User: An arginine on one of the target's helices offers a binder both a positive charge and a long flank to lean on. The target is a tautomerase from Gimesia aquarii: MPVIDIQYQKGALSEAAKTELPTKLGQIAIGYEGLEGSQFAKEFTWVYLHEMPANHVTQVSGAPPKPIYRLRFTTLQSLLNNENKHRLGEDVTRAIYEAEGSVWDEEEAYNRVWVFFEDVSEGDWIAGARINSLKGLRDKLAEERQEAAC

My starting binder is this 79-residue minibinder: MLTLEELREIVEERRDVIGLAVFEGVEHNGKTLDAFVKSDELDGEKAFHVVALNEDDEISVEDLFTVEEVVEFVKELLS

This is the structural model for those sequences.
Amino acid sequence: MPVIDIQYQKGALSEAAKTELPTKLGQIAIGYEGLEGSQFAKEFTWVYLHEMPANHVTQVSGAPPKPIYRLRFTTLQSLLNNENKHRLGEDVTRAIYEAEGSVWDEEEAYNRVWVFFEDVSEGDWIAGARINSLKGLRDKLAEERQEAAC
Amino acid sequence: MLTLEELREIVEERRDVIGLAVFEGVEHNGKTLDAFVKSDELDGEKAFHVVALNEDDEISVEDLFTVEEVVEFVKELLS
Repeated sequence: MPVIDIQYQKGALSEAAKTELPTKLGQIAIGYEGLEGSQFAKEFTWVYLHEMPANHVTQVSGAPPKPIYRLRFTTLQSLLNNENKHRLGEDVTRAIYEAEGSVWDEEEAYNRVWVFFEDVSEGDWIAGARINSLKGLRDKLAEERQEAAC
Repeated sequence: MLTLEELREIVEERRDVIGLAVFEGVEHNGKTLDAFVKSDELDGEKAFHVVALNEDDEISVEDLFTVEEVVEFVKELLS
């Protein structure tokens, strides 16, 4: 159930890619949380595309030779371990290469796609007027199981 | 409310099931916790990712390889 932010330069992604990539990023993240079957998880996974003017994205050495990407996954504390985060980062990097139509190159990707995880402590995530918490997730999953049994 | 033995039985039954399972109100020694258990893979082996939330909203997290380790982790937290 993360909030996913992706920063990229104008021209990096086609309009079709901008339509398709957000859902894929969300599905990858929900899968690693073990929430793939939860409608609540799908509704509480938000993806923001931050398209930047091309001259607002640079390396200190100058304009990047290929588009560069910064992703942030803001998640409830403890749902992802370090191996989950590593594999998730690999899967989303490959998803970006596919979305660009680029041939996979791990050495190239090292300096093109960076993925960050920002774990939110219990009590620090307010959804409207309520704390978004592990207790809240527990209750929503219980509701979904009960509705499915009807 | 679940006992540690009920927790053991359910986690054993689900050891090959992918997805997050929530065990509300696991009780031992007059204390309770909620356990979030995800069947996962660690270093190429089946494992459990366990998140425990106690009555004081304190979180404990472990990656464990066996059902007995899961039960012992929860039992220690309720000691």

Model: All structures and binding effects here come from computation, not measurement. Mutations are in the binder, and the residues they contact are the target's. Each variant is built on and compared with the reference, the best design so far.

User: G25 has no steady contact, while D43 hydrogen-bonds through its backbone to the like-charged E83. Would G25D with D43S outcompete the reference?

Model: Plausibly not; they are predicted to be evenly matched, so the reference stays. D25 finds no partner and S43 keeps the backbone bond, which apparently doesn't need aspartate.

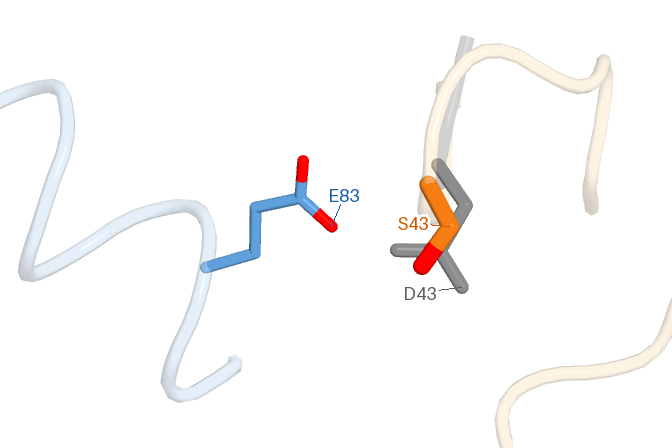
D43S beside target E83, with the old side chain gray, the new one orange and target residues blue. These views use one predicted model apiece and draw its polar contacts as dashes; the text follows the consensus of the predictions, so the two can differ.

User: E41 forms a salt bridge with R87, and V51 rests against S78. Should E41H with V51H be avoided?

Model: Yes, predicted binding drops sharply, and no reliable pose emerges. Losing the bridge or crowding S78 with a polar ring could each be responsible.

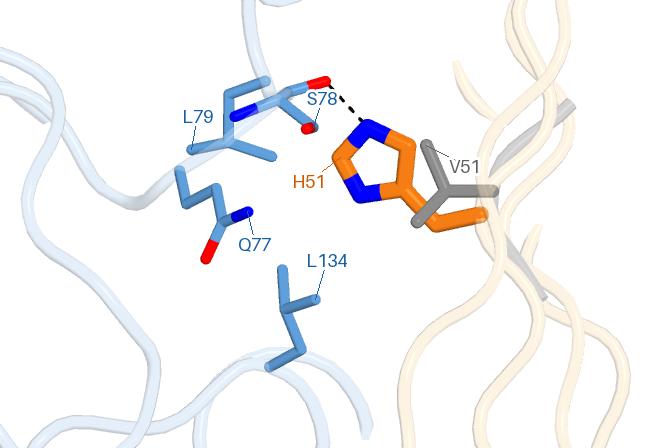
V51H near target Q77, S78, L79 and L134.

User: D34 pairs with that helix arginine, R138. Would D34E, with E41R at the R87 bridge, strengthen the grip?

Model: No, the modelled grip weakens. E34 keeps its bridge, but R41 only grazes E83. Binder L20 and V22 lose contacts as F23 settles against L137, R138 and L141. Reversing the charge facing R87 is a likely cost.

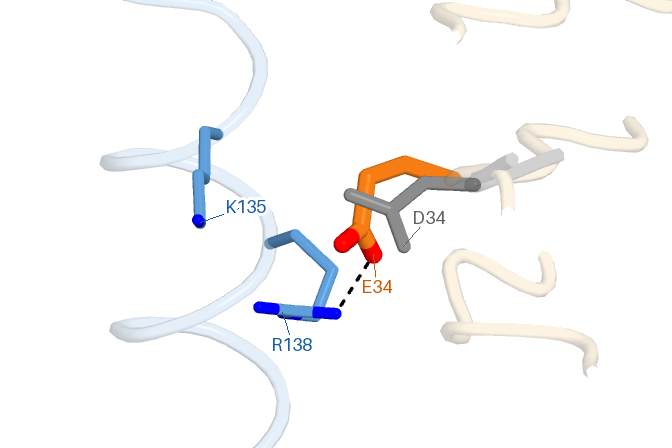
D34E near target K135 and R138.

User: V22 leans on R138; H49 bonds to the S78 backbone and touches N81. How do V22Y and H49N affect recognition?

Model: Predicted recognition suffers badly, leaving the pose uncertain. Tyrosine may be too bulky, or asparagine too short to replace histidine.

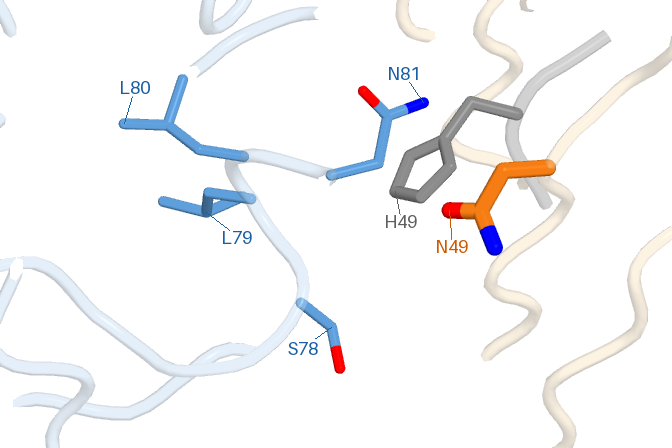
H49N near target S78, L79, L80 and N81.

User: E24 lies along R138 and pairs with its charge, close to the acidic D139. If we make E24H and E41N, giving up glutamate opposite R87, do we lose affinity?

Model: Yes, predicted affinity falls. H24 still lies on R138 and hydrogen-bonds to it, but N41 has no lasting contact. The missing R87 bridge is again a suspect.

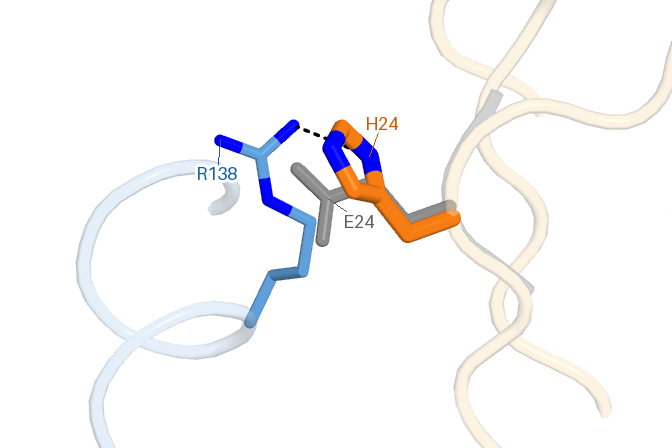
E24H beside target R138.

User: F36 covers L134 and R138, L53 touches K135, D63 bonds to N81, and E41 bridges to R87. Would F36A, E41N, L53R and D63R together beat the reference?

Model: No, plausibly they would lose by a wide margin, with no dependable pose predicted. Alanine removes nonpolar surface and R53 could repel K135, but the causes can't be separated.

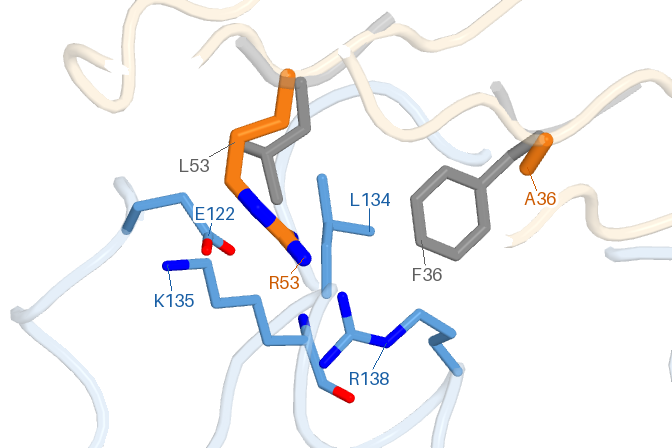
L53R and F36A laid onto the earlier design's pose, near target E122, L134, K135 and R138.

User: K38 bonds to the backbones of Y32 and L79, and both K38 and D40 bond to N84. Should K38R with D40E be avoided?

Model: Yes, computed binding drops, and the binder's placement becomes doubtful. Both charges are preserved, so lengthening these neighbours together may upset the bonding geometry.

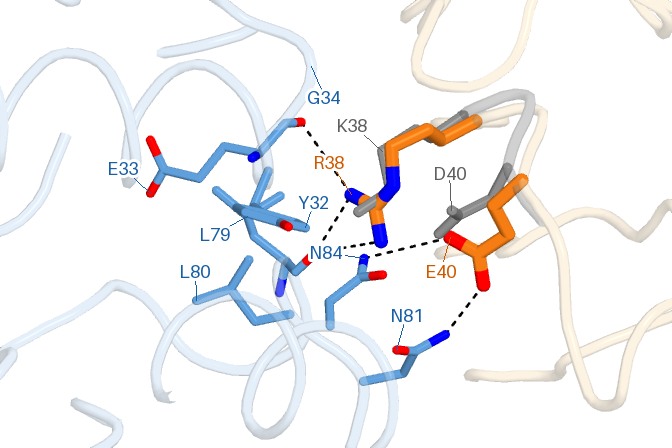
K38R and D40E near target Y32, L79, N81 and N84.

User: Neither I18, in a loop, nor A21, on the first strand, steadily touches the target. Would I18P with A21Y strengthen the grip?

Model: Yes, predicted binding strengthens, and this variant becomes the reference. Y21 lies against R145 and hydrogen-bonds to it, while binder V22 gains L141 and F36 gains L137. Tyrosine's ring and hydroxyl suit arginine, probably explaining the gain, though P18 might stiffen the loop without touching the target.

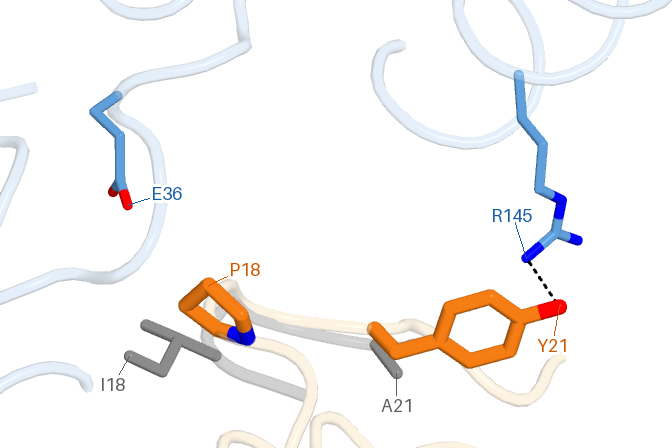
A21Y and I18P, with target E36 and R145.

User: D57 forms a salt bridge with K135, and D63 both touches and bonds to N81. What do D57N and D63T do to recognition?

Model: Modelled recognition suffers greatly. T63 keeps the hydrogen bond but not the packing, N57 lets go of K135, and the new L141 and L137 contacts vanish. The charge facing K135 likely matters, although it isn't tested alone.

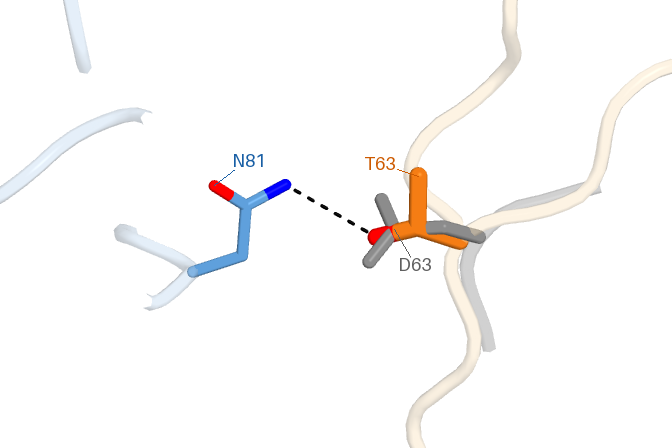
D63T beside target N81.

User: Back to D43, by E83, and V51, on S78. If we make D43G and V51I, do we lose affinity?

Model: No, we are predicted to gain it, and both mutations enter the reference. G43 keeps the backbone bond without the like charge, and I51 reaches L79 as well as S78, though binder H49 slips off N81. Since the earlier D43S variant is neutral, isoleucine's extra reach seems the likelier cause.

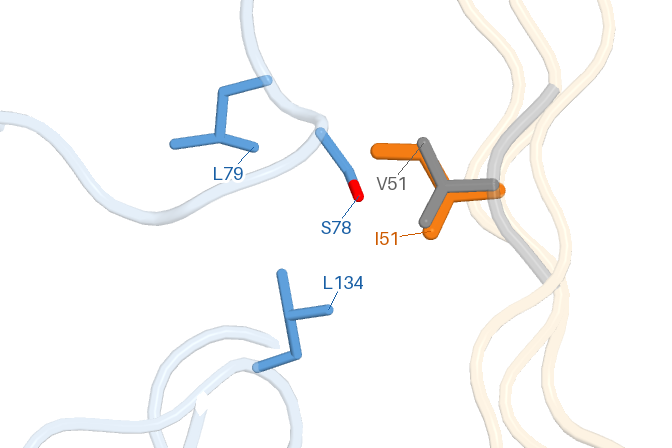
V51I near target S78, L79 and L134.

User: V17 and A52 make no steady contact, E24 pairs with R138 near D139, and F36 covers L134, L137 and R138. Would V17K, E24L, F36L and A52V outcompete the reference?

Model: Yes, the prediction favors them, and all four carry forward. L24 rests on R138 and A142, L36 retains only R138, and binder L53 now reaches it too. K17 and V52 stay clear of the target. Nonpolar packing along the arginine, with no acid beside D139, may outweigh the lost bridge, but no mutation is isolated.

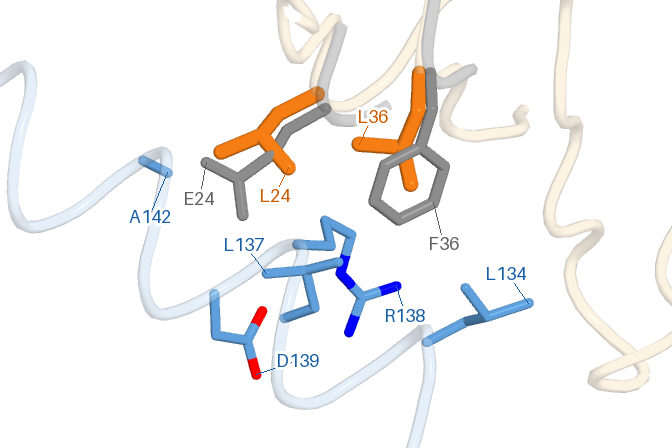
E24L and F36L near target L134, L137, R138, D139 and A142.

User: L36 now leans on R138, and E41 still pairs with R87. Should L36E with E41Q be avoided?

Model: Yes, predicted binding drops steeply, without a trustworthy pose. Glutamate may be a poor fit against the arginine's hydrocarbon flank, and glutamine can't form the R87 bridge.

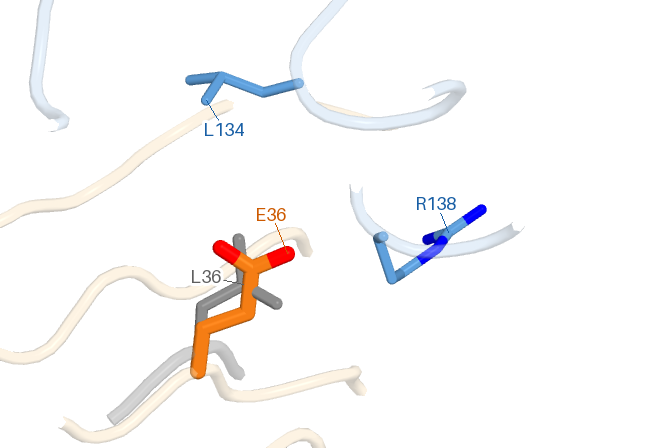
L36E near target L134 and R138.

User: D34 pairs with R138, D40 bonds to N84, and L42 and the G43 backbone meet E83. Would D34R, D40S, L42M and G43S tighten the grip?

Model: No, the computed grip is far weaker and the pose unresolved. R34 would plausibly repel R138, and S40 may fall short of N84.

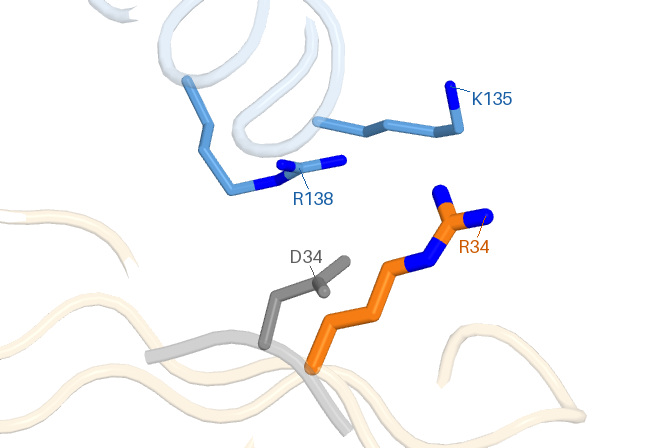
D34R near target K135 and R138.

User: L24 touches R138 and A142, while L53 spans L134, K135 and R138. How do L24P and L53I affect recognition?

Model: Recognition is predicted to suffer. P24 merely brushes R145, and I53 keeps L134 and K135 but misses R138. Uncovering that arginine probably hurts, and proline may also distort the strand.

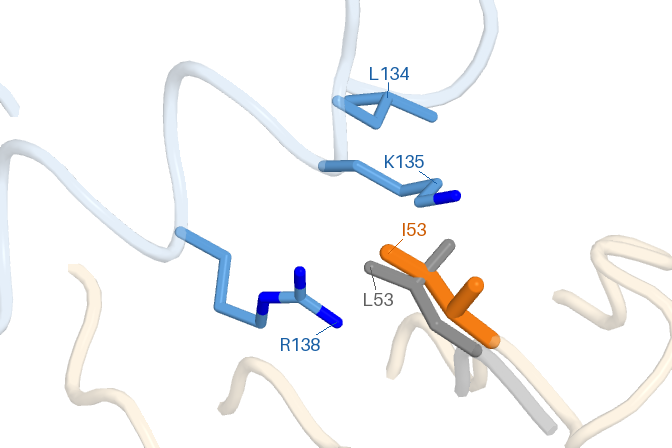
L53I near target L134, K135 and R138.

User: Y21 holds R145, and I51 touches S78 and L79. If we make Y21L and I51V, do we lose affinity?

Model: Yes, predicted affinity falls a long way. L21 hardly reaches R145, and V51 loses L79. The backbone bond to R145 shifts from binder V22 to L20, and K38 gains one to the L79 backbone. The result supports both tyrosine and isoleucine without apportioning credit.

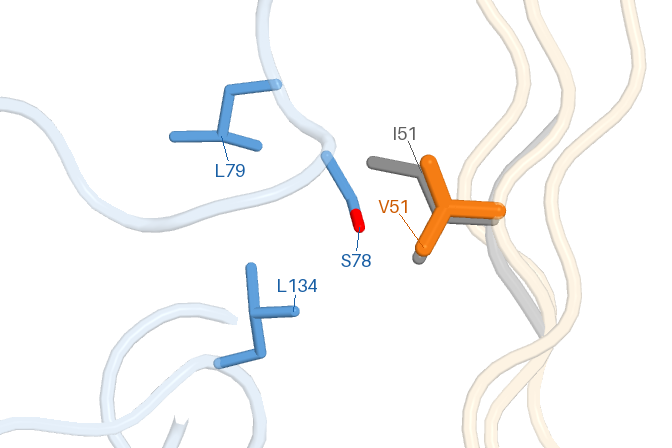
I51V near target S78, L79 and L134.

User: L24 rests on R138 and A142, and K38 bonds to N84 and the Y32 backbone. Would L24E with K38R outcompete the reference?

Model: Plausibly not; they are modelled as about equal, so the reference stands. E24 keeps A142 but leaves R138 and sits near the like-charged D139. R38 retains lysine's bonds, adds the E33 and L79 backbones, and packs against E33. A gain may offset a loss here. Arginine's apparent tolerance also casts suspicion on D40E in the earlier pair, though the backgrounds differ.

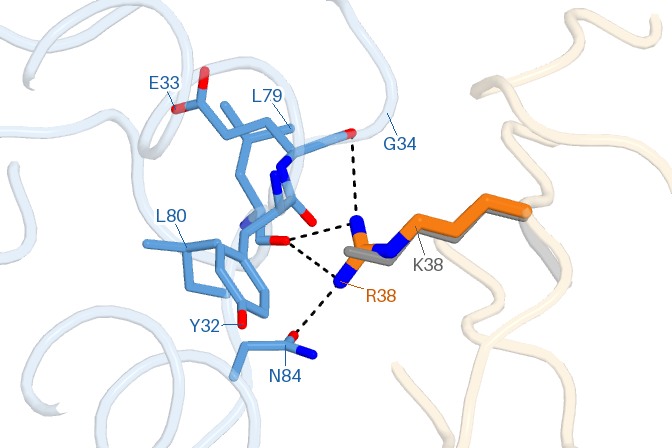
K38R near target Y32, E33, L79 and N84.

User: Which design comes out best, and what does this target want?

Model: The best carries V17K, I18P, A21Y, E24L, F36L, D43G, V51I and A52V, and is predicted to bind far better than the start, with a confidently modelled interface: MLTLEELREIVEERRDKPGLYVFLGVEHNGKTLDALVKSDELGGEKAFHVIVLNEDDEISVEDLFTVEEVVEFVKELLS

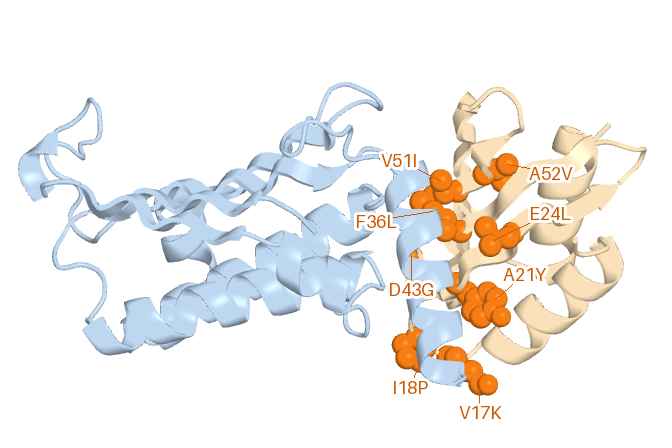
The final complex, with the target pale blue, the binder pale orange and side chains that differ from the start as orange spheres.

The predictions favor surrounding target R138 with nonpolar side chains, binder V22, L24, L36 and L53, while D34 meets its charge. They favor tyrosine at binder position 21 for R145, isoleucine at 51 for S78 and L79, and acids at 41 and 57 for R87 and K135.

Polar anchors complete the interface: binder K38, or perhaps arginine, and D40 at N84, H49 at the S78 backbone, and D63 at N81. Position 43 bonds through its backbone, so glycine suffices. Binder L20, L42, I59 and V61 add packing, though their importance is largely untested.

With the caution that every mutation comes in company, the predictions argue against removing the acids at binder positions 34, 41 and 57, replacing D40, putting proline at 24, or placing polar or charged side chains at 36, 51 and 53.